Designing a nanobody against a ribosomal subunit interface protein

The target, a ribosomal subunit interface protein from Candidatus Saccharibacteria bacterium: MIHTVSAEGFDLTPKLQKYTAGKVKDIQKYIPRNARESAVLAIHFKENKKRQEKTCTLALQLPHSTLAAKETTTHMYAAFDIAIVEMRRQLADYKGKHSKYGLRHRFTRRLKRT

The starting nanobody, numbered sequentially along the chain: QVQLQESGGGLVQAGGSLRLSCAASGSIDDIIFMGWYRQAPGKEREQVAGILFNGARKYADSVKGRFTISRDNDTVYLQMNSLKPEDTAVYYCAALGFGPGHGSRPLRYWGQGTQVTVSS

Folding the sequences together gives this model.
């Protein structure tokens, strides 16, 4: 999986970069194996210092689907963690559809009888 | 409230080229993805190419090396080269973004679709 990290309103620290890399490895396991190589994950951190707002935006490009999550909190790590949890929930729905593709297809054909 | 306006579809012989355009307008503060989908008769709509807010590009395996997606501001282009009969489909521009404000769930917007027909 290809991923990118960008920051706006602050400098991306080595600690946050390392933390982000670890979470990317963890979330990749939630992507079906046949979709992992082609998957693209964009991660954007934004800080508004005047409002003390920390925002994490995730965009995940998959075959047949693009998933996204956005969270704003007062702590950047919390914004990232919450966005990751939401992305995992969306990936569970995606994986359920595609991990049973052959079986689901055959099952659906049998159920479409009048 | 994003509006997508497509152009560039048509009939072309196999091996030929077409260029699709899609202009986005309206409330587009947080467009995180723009791309092209296609749907052939009797098949599910599939993503052909996409470009993320950071410029990262993605292609379906079936079009890799033949199609190129690009973005200029709020307009997305799909250059389609070496077209094959199996590329025949209705092509849809799509955008994924967050509306004005702090909505946590993105909204998906679709164009009307443009027919691409590749003859043998």
């Amino acid at each position: 999986m290809i991923h990118t990290v960008s920051a706006e309103g602050f400098d991306l620290t080595p600690k946050l970069q390392k933390y982000t890399a670890g979470k990317v490895k963890d979330i990749q396991k939630y992507i079906p194996r046949n979709a992992r190589e082609s998957a693209v994950l964009a991660i954007h951190f934004k800080e508004n210092k005047k409002r003390q707002e920390k925002t994490c935006t995730l965009a995940l490009q998959l075959p047949h689907s693009t998933l996204a999550a956005k969270e704003t909190t007062t702590h950047m790590y919390a914004a990232f963690d919450i966005a990751i949890v939401e992305m995992r929930r969306q990936l569970a729905d995606y994986k359920g559809k595609h991990s049973k593709y052959g079986l689901r297809h055959r099952f659906t054909r049998r159920l479409k009888r009048t | 409230q994003v509006q997508l306006q497509e152009s560039g579809g048509g009939l072309v012989q196999a091996g030929g080229s077409l260029r699709l355009s899609c202009a986005a307008s309206g409330s587009i503060d947080d467009i995180i993805f723009m791309g092209w989908y296609r749907q052939a008769p009797g098949k599910e709509r599939e993503q052909v190419a996409g470009i993320l807010f950071n410029g990262a590009r993605k292609y379906a395996d079936s079009v890799k090396g033949r199609f190129t997606i690009s973005r200029d501001n709020d307009t997305v282009y799909l250059q389609m080269n070496s077209l094959k009969p199996e590329d025949t489909a209705v092509y849809y521009c799509a955008a994924l973004g967050f509306g004005p404000g702090h909505g946590s769930r993105p909204l998906r917007y679709w164009g009307q679709g443009t027919q691409v027909t590749v003859s043998s």

All structures here are predicted, and every effect on binding is computed from them rather than measured.

What does I32V/F33Y/F98Y/R108L do to the starting binder? Its I32 rests on target A68, F33 on T66 and F98 on A68, A69 and K70, while R108 grazes T66. The variant underperforms in silico. No reliable pose emerges to explain why, and the starting design remains the running best.

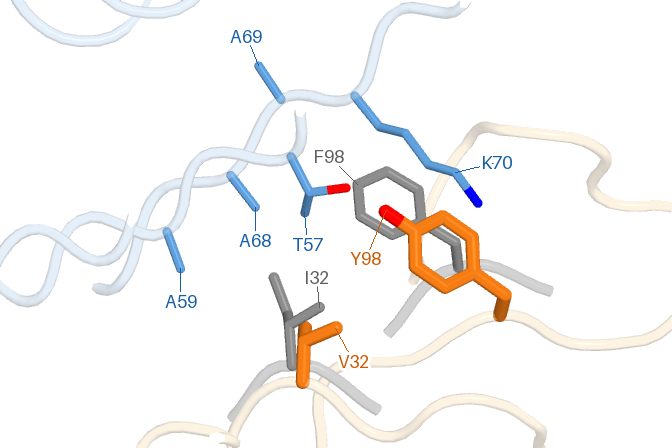
Binder swaps F98Y and I32V near target A68, A69 and K70, with old side chains gray, new ones orange and target residues blue. In every panel, a dashed line is a polar contact in that particular model; the description keeps to bonds found in a majority of the models.

How does F53I/G55N/A56P/P106L fare? Binder F53 in CDR2 covers target A42, H44 and A59, P106 in CDR3 meets A68, and G55 and A56 make no steady contact. This step is predicted to strengthen binding and becomes the running best. The pose shifts: binder I53 lies against target H44 and T57, P56 against T4, V40 and A42, and L52 against V40 and A42, while L106 keeps A68. Wider nonpolar coverage of the target's strands probably helps.

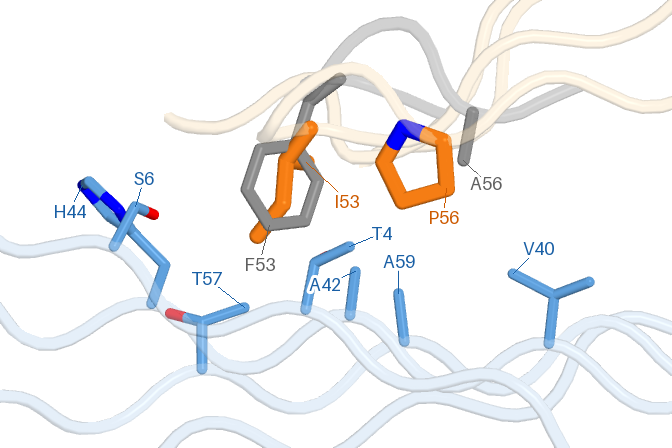
Binder swaps F53I and A56P near target T4, V40, A42, H44 and T57.

What comes of F33M/G103T/S104T? Binder F33 brushes target Q61, S104 brushes K70, and G103 has no steady partner. The variant outperforms in silico and is carried forward. Binder T103 makes a backbone-to-backbone hydrogen bond with target K70, and T104 packs against E86 on a helix. Threonine favors extended backbones, which may help CDR3 pair with the target strand.

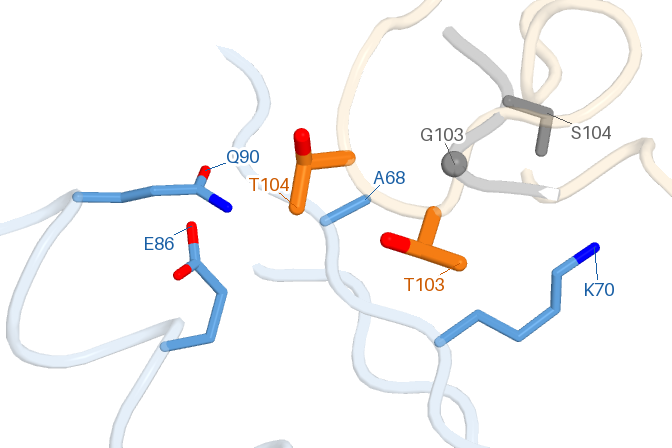
Binder swaps G103T and S104T near target K70 and E86.

What about I32Y/L52H/L107D? Binder I32 now sits on target A59 and L52 on V40 and A42, with L107 free of the target. Predicted binding is far weaker, and the swaps are dropped. With no trustworthy pose, one can only suspect that polar rings fit this small nonpolar patch poorly.

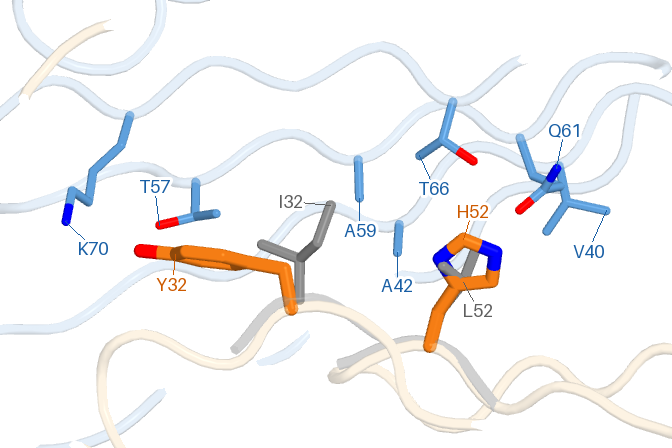
Binder swaps I32Y and L52H near target V40, A42 and A59.

How does D29E/D30E/M33F/P56I compare? Binder D29 skims target K46, D30 forms a salt bridge with K70, M33 skims Q61 and T66, and P56 covers T4 and V40. The step is predicted to weaken binding and is set aside. The salt bridge survives and binder I56 adds target A42, but neighboring contacts rearrange, with binder I53 leaving H44. Proline's rigidity may have been holding CDR2 in shape.

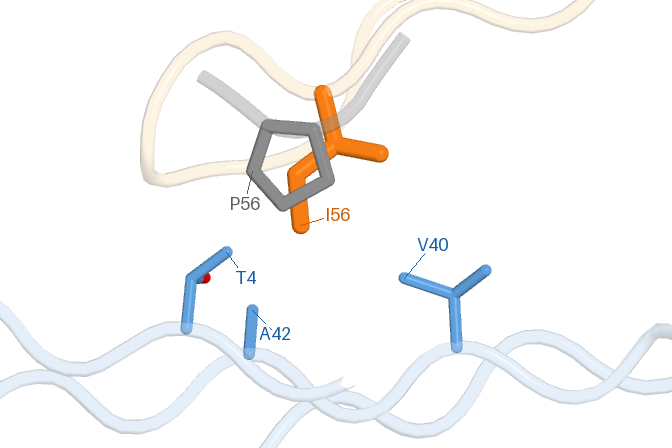
Binder swap P56I near target T4, V40 and A42.

What happens with I53Y/N54G/L96F/T103I? Binder I53 contacts target H44 and T57, N54 hydrogen-bonds to T4, S6 and I43, L96 rests on T66, and T103 pairs with K70. The variant underperforms badly in silico and is not kept. In a shifted pose, binder Y53 hydrogen-bonds to target H44, but N54's bonds and the backbone bond to K70 are gone. Which swap costs most is unclear.

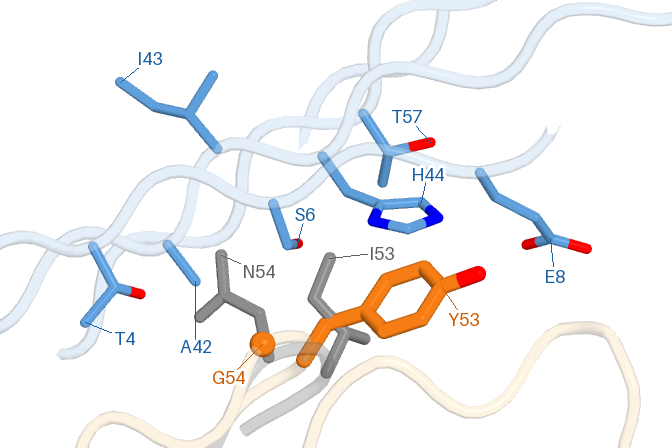
Binder swaps N54G and I53Y near target T4, S6, I43 and H44.

Where does D30A/T103A/R105E/L106R lead? Binder D30 and T103 both hold target K70, L106 lies on A68, and R105 has no steady contact. The design is predicted to bind much more weakly, so the running best stands. Its pose is uncertain, though removing a salt bridge and putting a charge against alanine are plausible costs.

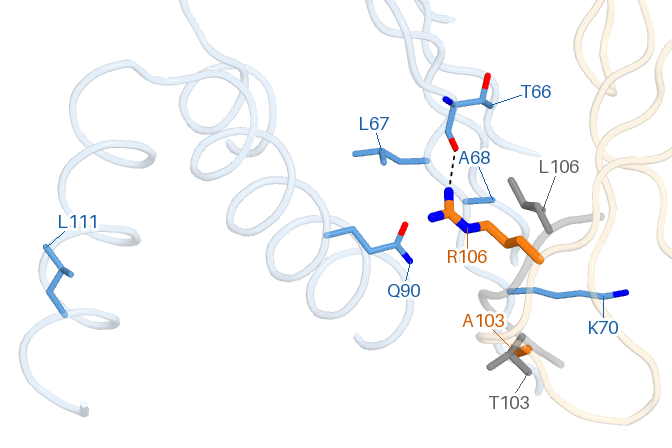
Binder swaps L106R and T103A near target A68 and K70.

What is the effect of P56G/L96Y/R108H/Y109H? Binder P56 covers target T4 and V40, and L96 covers T66, while the other two lack steady partners. These swaps are predicted to weaken binding sharply and are discarded. None of the four new residues holds the target, so two packing sites are vacated. Glycine may also loosen CDR2.

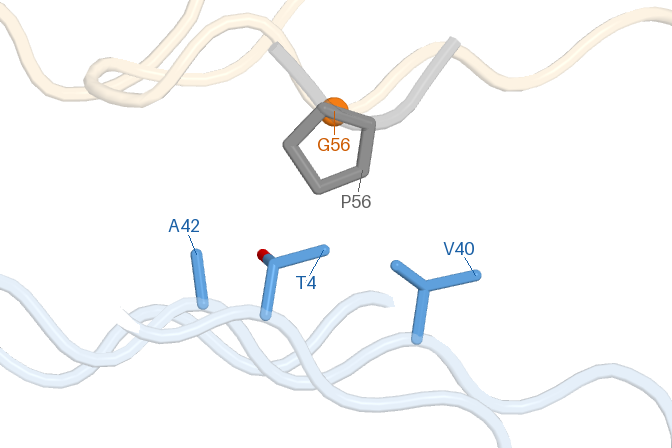
Binder swap P56G near target T4, V40 and A42.

What does N54G do alone? Binder N54 hydrogen-bonds to target T4, S6 and the backbone of I43, and also packs against A42. The swap is predicted to strengthen binding and joins the running best. Binder G54 only grazes target T4 and S6, so the contacts do not explain the gain; perhaps glycine relieves strain in the loop. This swap alone therefore seems unlikely to account for the earlier result with I53Y/N54G/L96F/T103I.

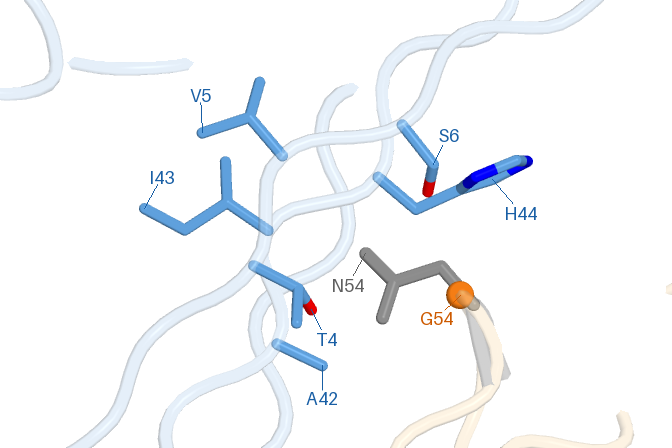
Binder swap N54G near target T4, S6, A42 and I43.

How does I32V/R57T/K58I/L96N turn out? Binder I32 meets target A59, K58 brushes Q61, L96 rests on T66, and R57 has no steady partner. Tighter binding is predicted, and all four swaps stay. Binder V32 keeps target A59 and N96 only skims T66, while I58 packs against V40 and Q61. Replacing lysine with a branched nonpolar side chain beside a valine is a plausible source of the gain.

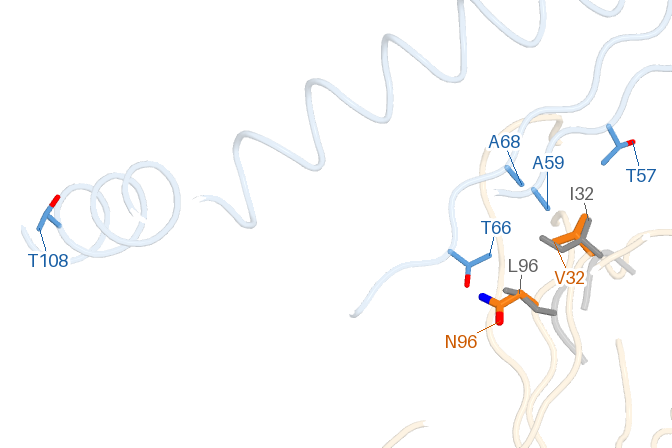
Binder swaps I32V and L96N near target A59 and T66.

And V32K/P56V/I58R/F98Y? Binder V32 touches target A59, P56 and I58 share V40, and F98 spans T57 and A68 to K70. The variant falls far short of the running best in silico and is dropped. No dependable pose is found, but two positive charges on largely nonpolar sites could be costly.

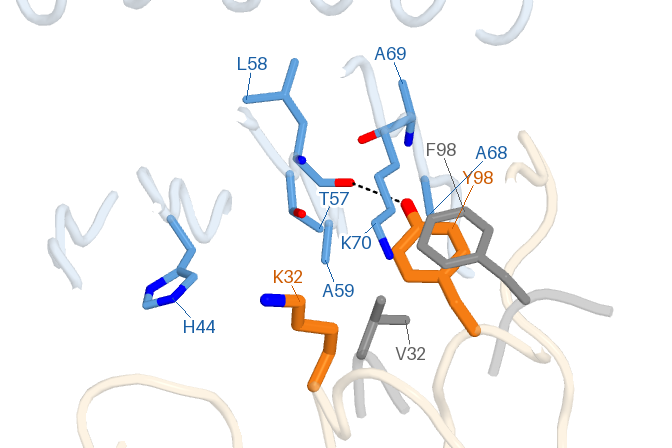
Binder swaps F98Y and V32K near target T57, A59, A68 and K70.

What follows from G54Y/I58T/F98W? Binder G54 grazes target S6, I58 covers V40 and Q61, and F98 spans T57 and A68 to K70. Predicted binding weakens greatly, leaving the running best unchanged. Binder Y54 takes up target H44 as I53 loses it, W98 misses target T57, and T103 loses its backbone bond to K70. The larger rings may crowd their neighbors.

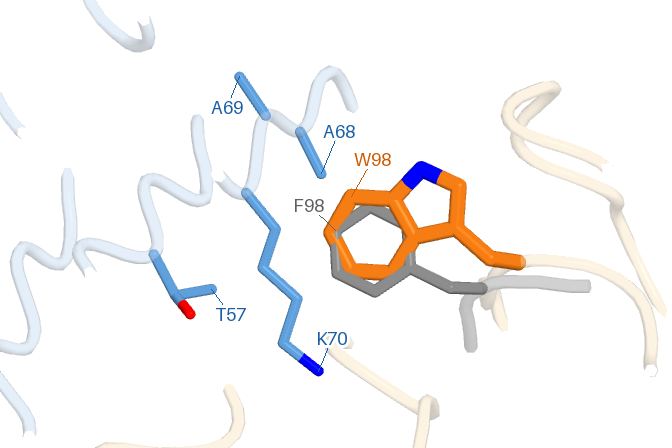
Binder swap F98W near target T57, A68, A69 and K70.

What does G97A/G99E/H102S/L107S change? Of these CDR3 residues, only H102 reaches the target, lightly, at K70. The design is predicted to bind more tightly and becomes the running best. The new residues add no contacts, but binder N96 gains a hydrogen bond to target T66, and V32 moves from A59 to A68. The benefit may be indirect, as replacing glycines can stiffen a loop.

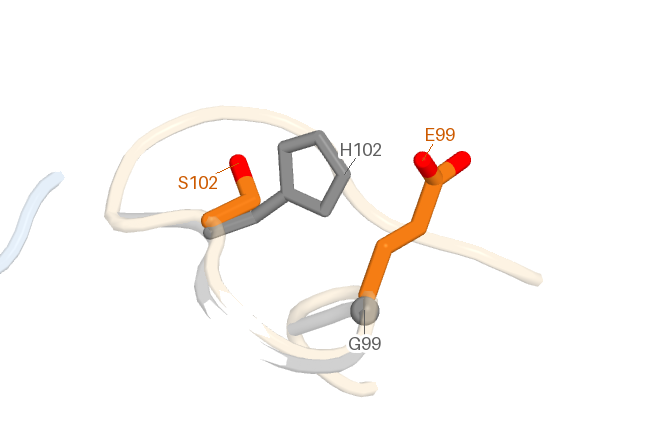
Binder swaps H102S and G99E, with no target residue close enough to be drawn.

How does I53Y/F98L/L106F do? Binder I53 lies on target H44 and T57, F98 on T57 and A68 to K70, and L106 on T66 and A68. The variant underperforms by a wide margin in silico and is set aside. Its placement is unreliable, but all three sites stay largely hydrophobic, which suggests that shape matters too.

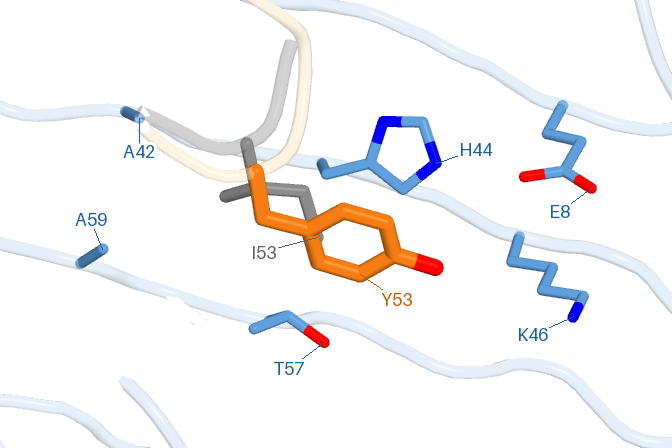
Binder swap I53Y near target H44 and T57.

What results from V32T/L52N/F98Y/S102Y? Binder V32 and F98 share target A68, L52 covers A42, A59 and Q61, and S102 skims K70. Much weaker binding is predicted, and nothing is kept. There is no convincing pose to inspect, though burying polar groups against alanines would leave them short of hydrogen-bond partners.

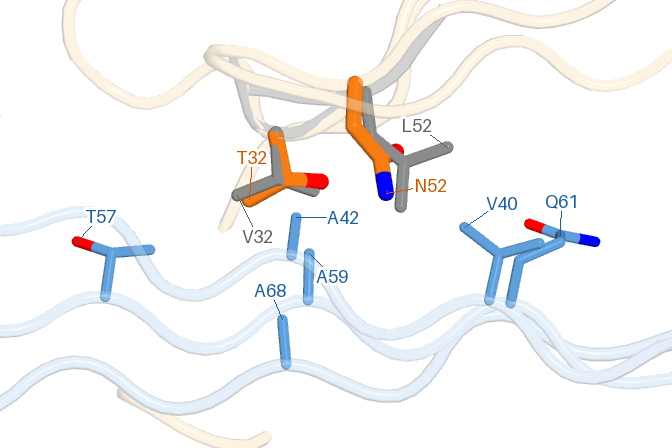
Binder swaps L52N and V32T near target A42, A59, Q61 and A68.

How does M33Y/G54H/S102W/T104K perform? Binder M33 rests on target Q61 and T104 on E86, while G54 and S102 graze S6 and K70 respectively. The step is predicted to weaken binding greatly and is not carried forward. Binder H54 hydrogen-bonds to target H44, which I53 again loses. Binder K104 still meets target E86 but comes close to R89, where like charges may repel.

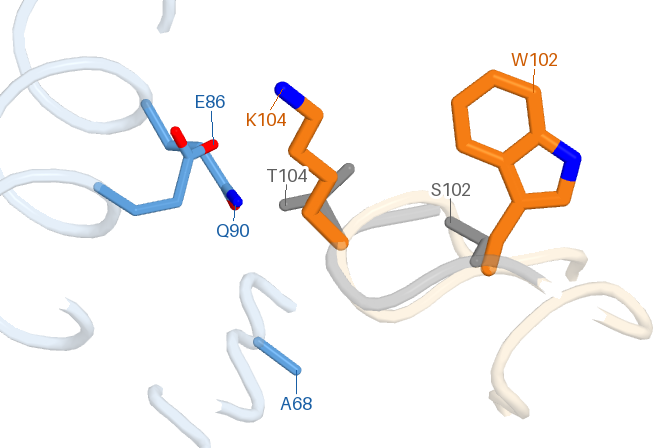
Binder swaps T104K and S102W near target E86 and Q90.

What does G54W do alone? Binder G54 has just a light touch on target S6. The swap is predicted to bind far more weakly and is dropped. Binder W54 packs against target H44, and I53 loses both H44 and T57. Tyrosine and histidine here also came with I53 leaving H44, so a ring at 54 probably displaces its neighbor.

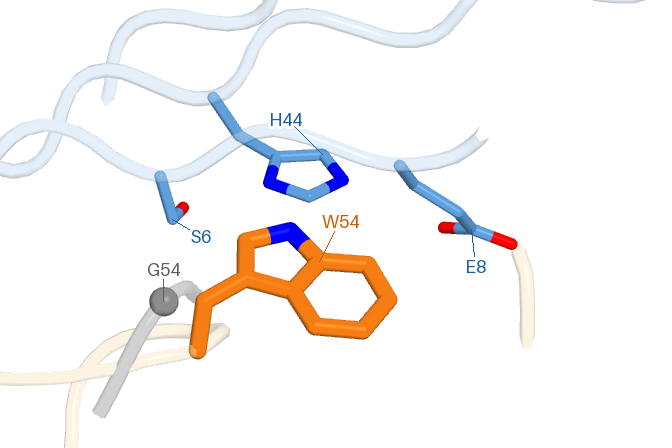
Binder swap G54W near target S6, E8 and H44.

The overall best is the design reached with G97A/G99E/H102S/L107S, which far outperforms the start in silico and has a confidently modelled interface: QVQLQESGGGLVQAGGSLRLSCAASGSIDDIVMMGWYRQAPGKEREQVAGILIGNPTIYADSVKGRFTISRDNDTVYLQMNSLKPEDTAVYYCAANAFEPGSTTRLSRYWGQGTQVTVSS

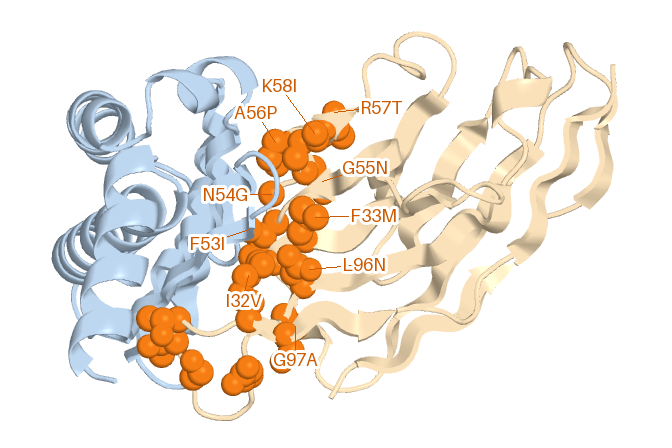
The final complex, with the target pale blue, the binder pale orange and side chains that differ from the start as orange spheres.

The predictions favor compact nonpolar side chains across the target's strands. Binder L52 covers target A42, A59 and Q61, I53 covers H44 and T57, P56 and I58 flank V40, and M33 meets Q61. Binder V32, F98 and L106 gather around target A68. Polar anchors complete the interface: an acid at binder 30 and the backbone of T103 hold target K70, N96 hydrogen-bonds to T66, and T104 rests on E86.

The clearest preference is for glycine at binder 54, where rings are best avoided. The predictions also disfavor charged or polar residues at 32, 52, 58 and 106, tyrosine at 53, lysine at 104, and replacing P56 or F98. Those swaps only ever came in groups, so each is a caution and not an isolated effect.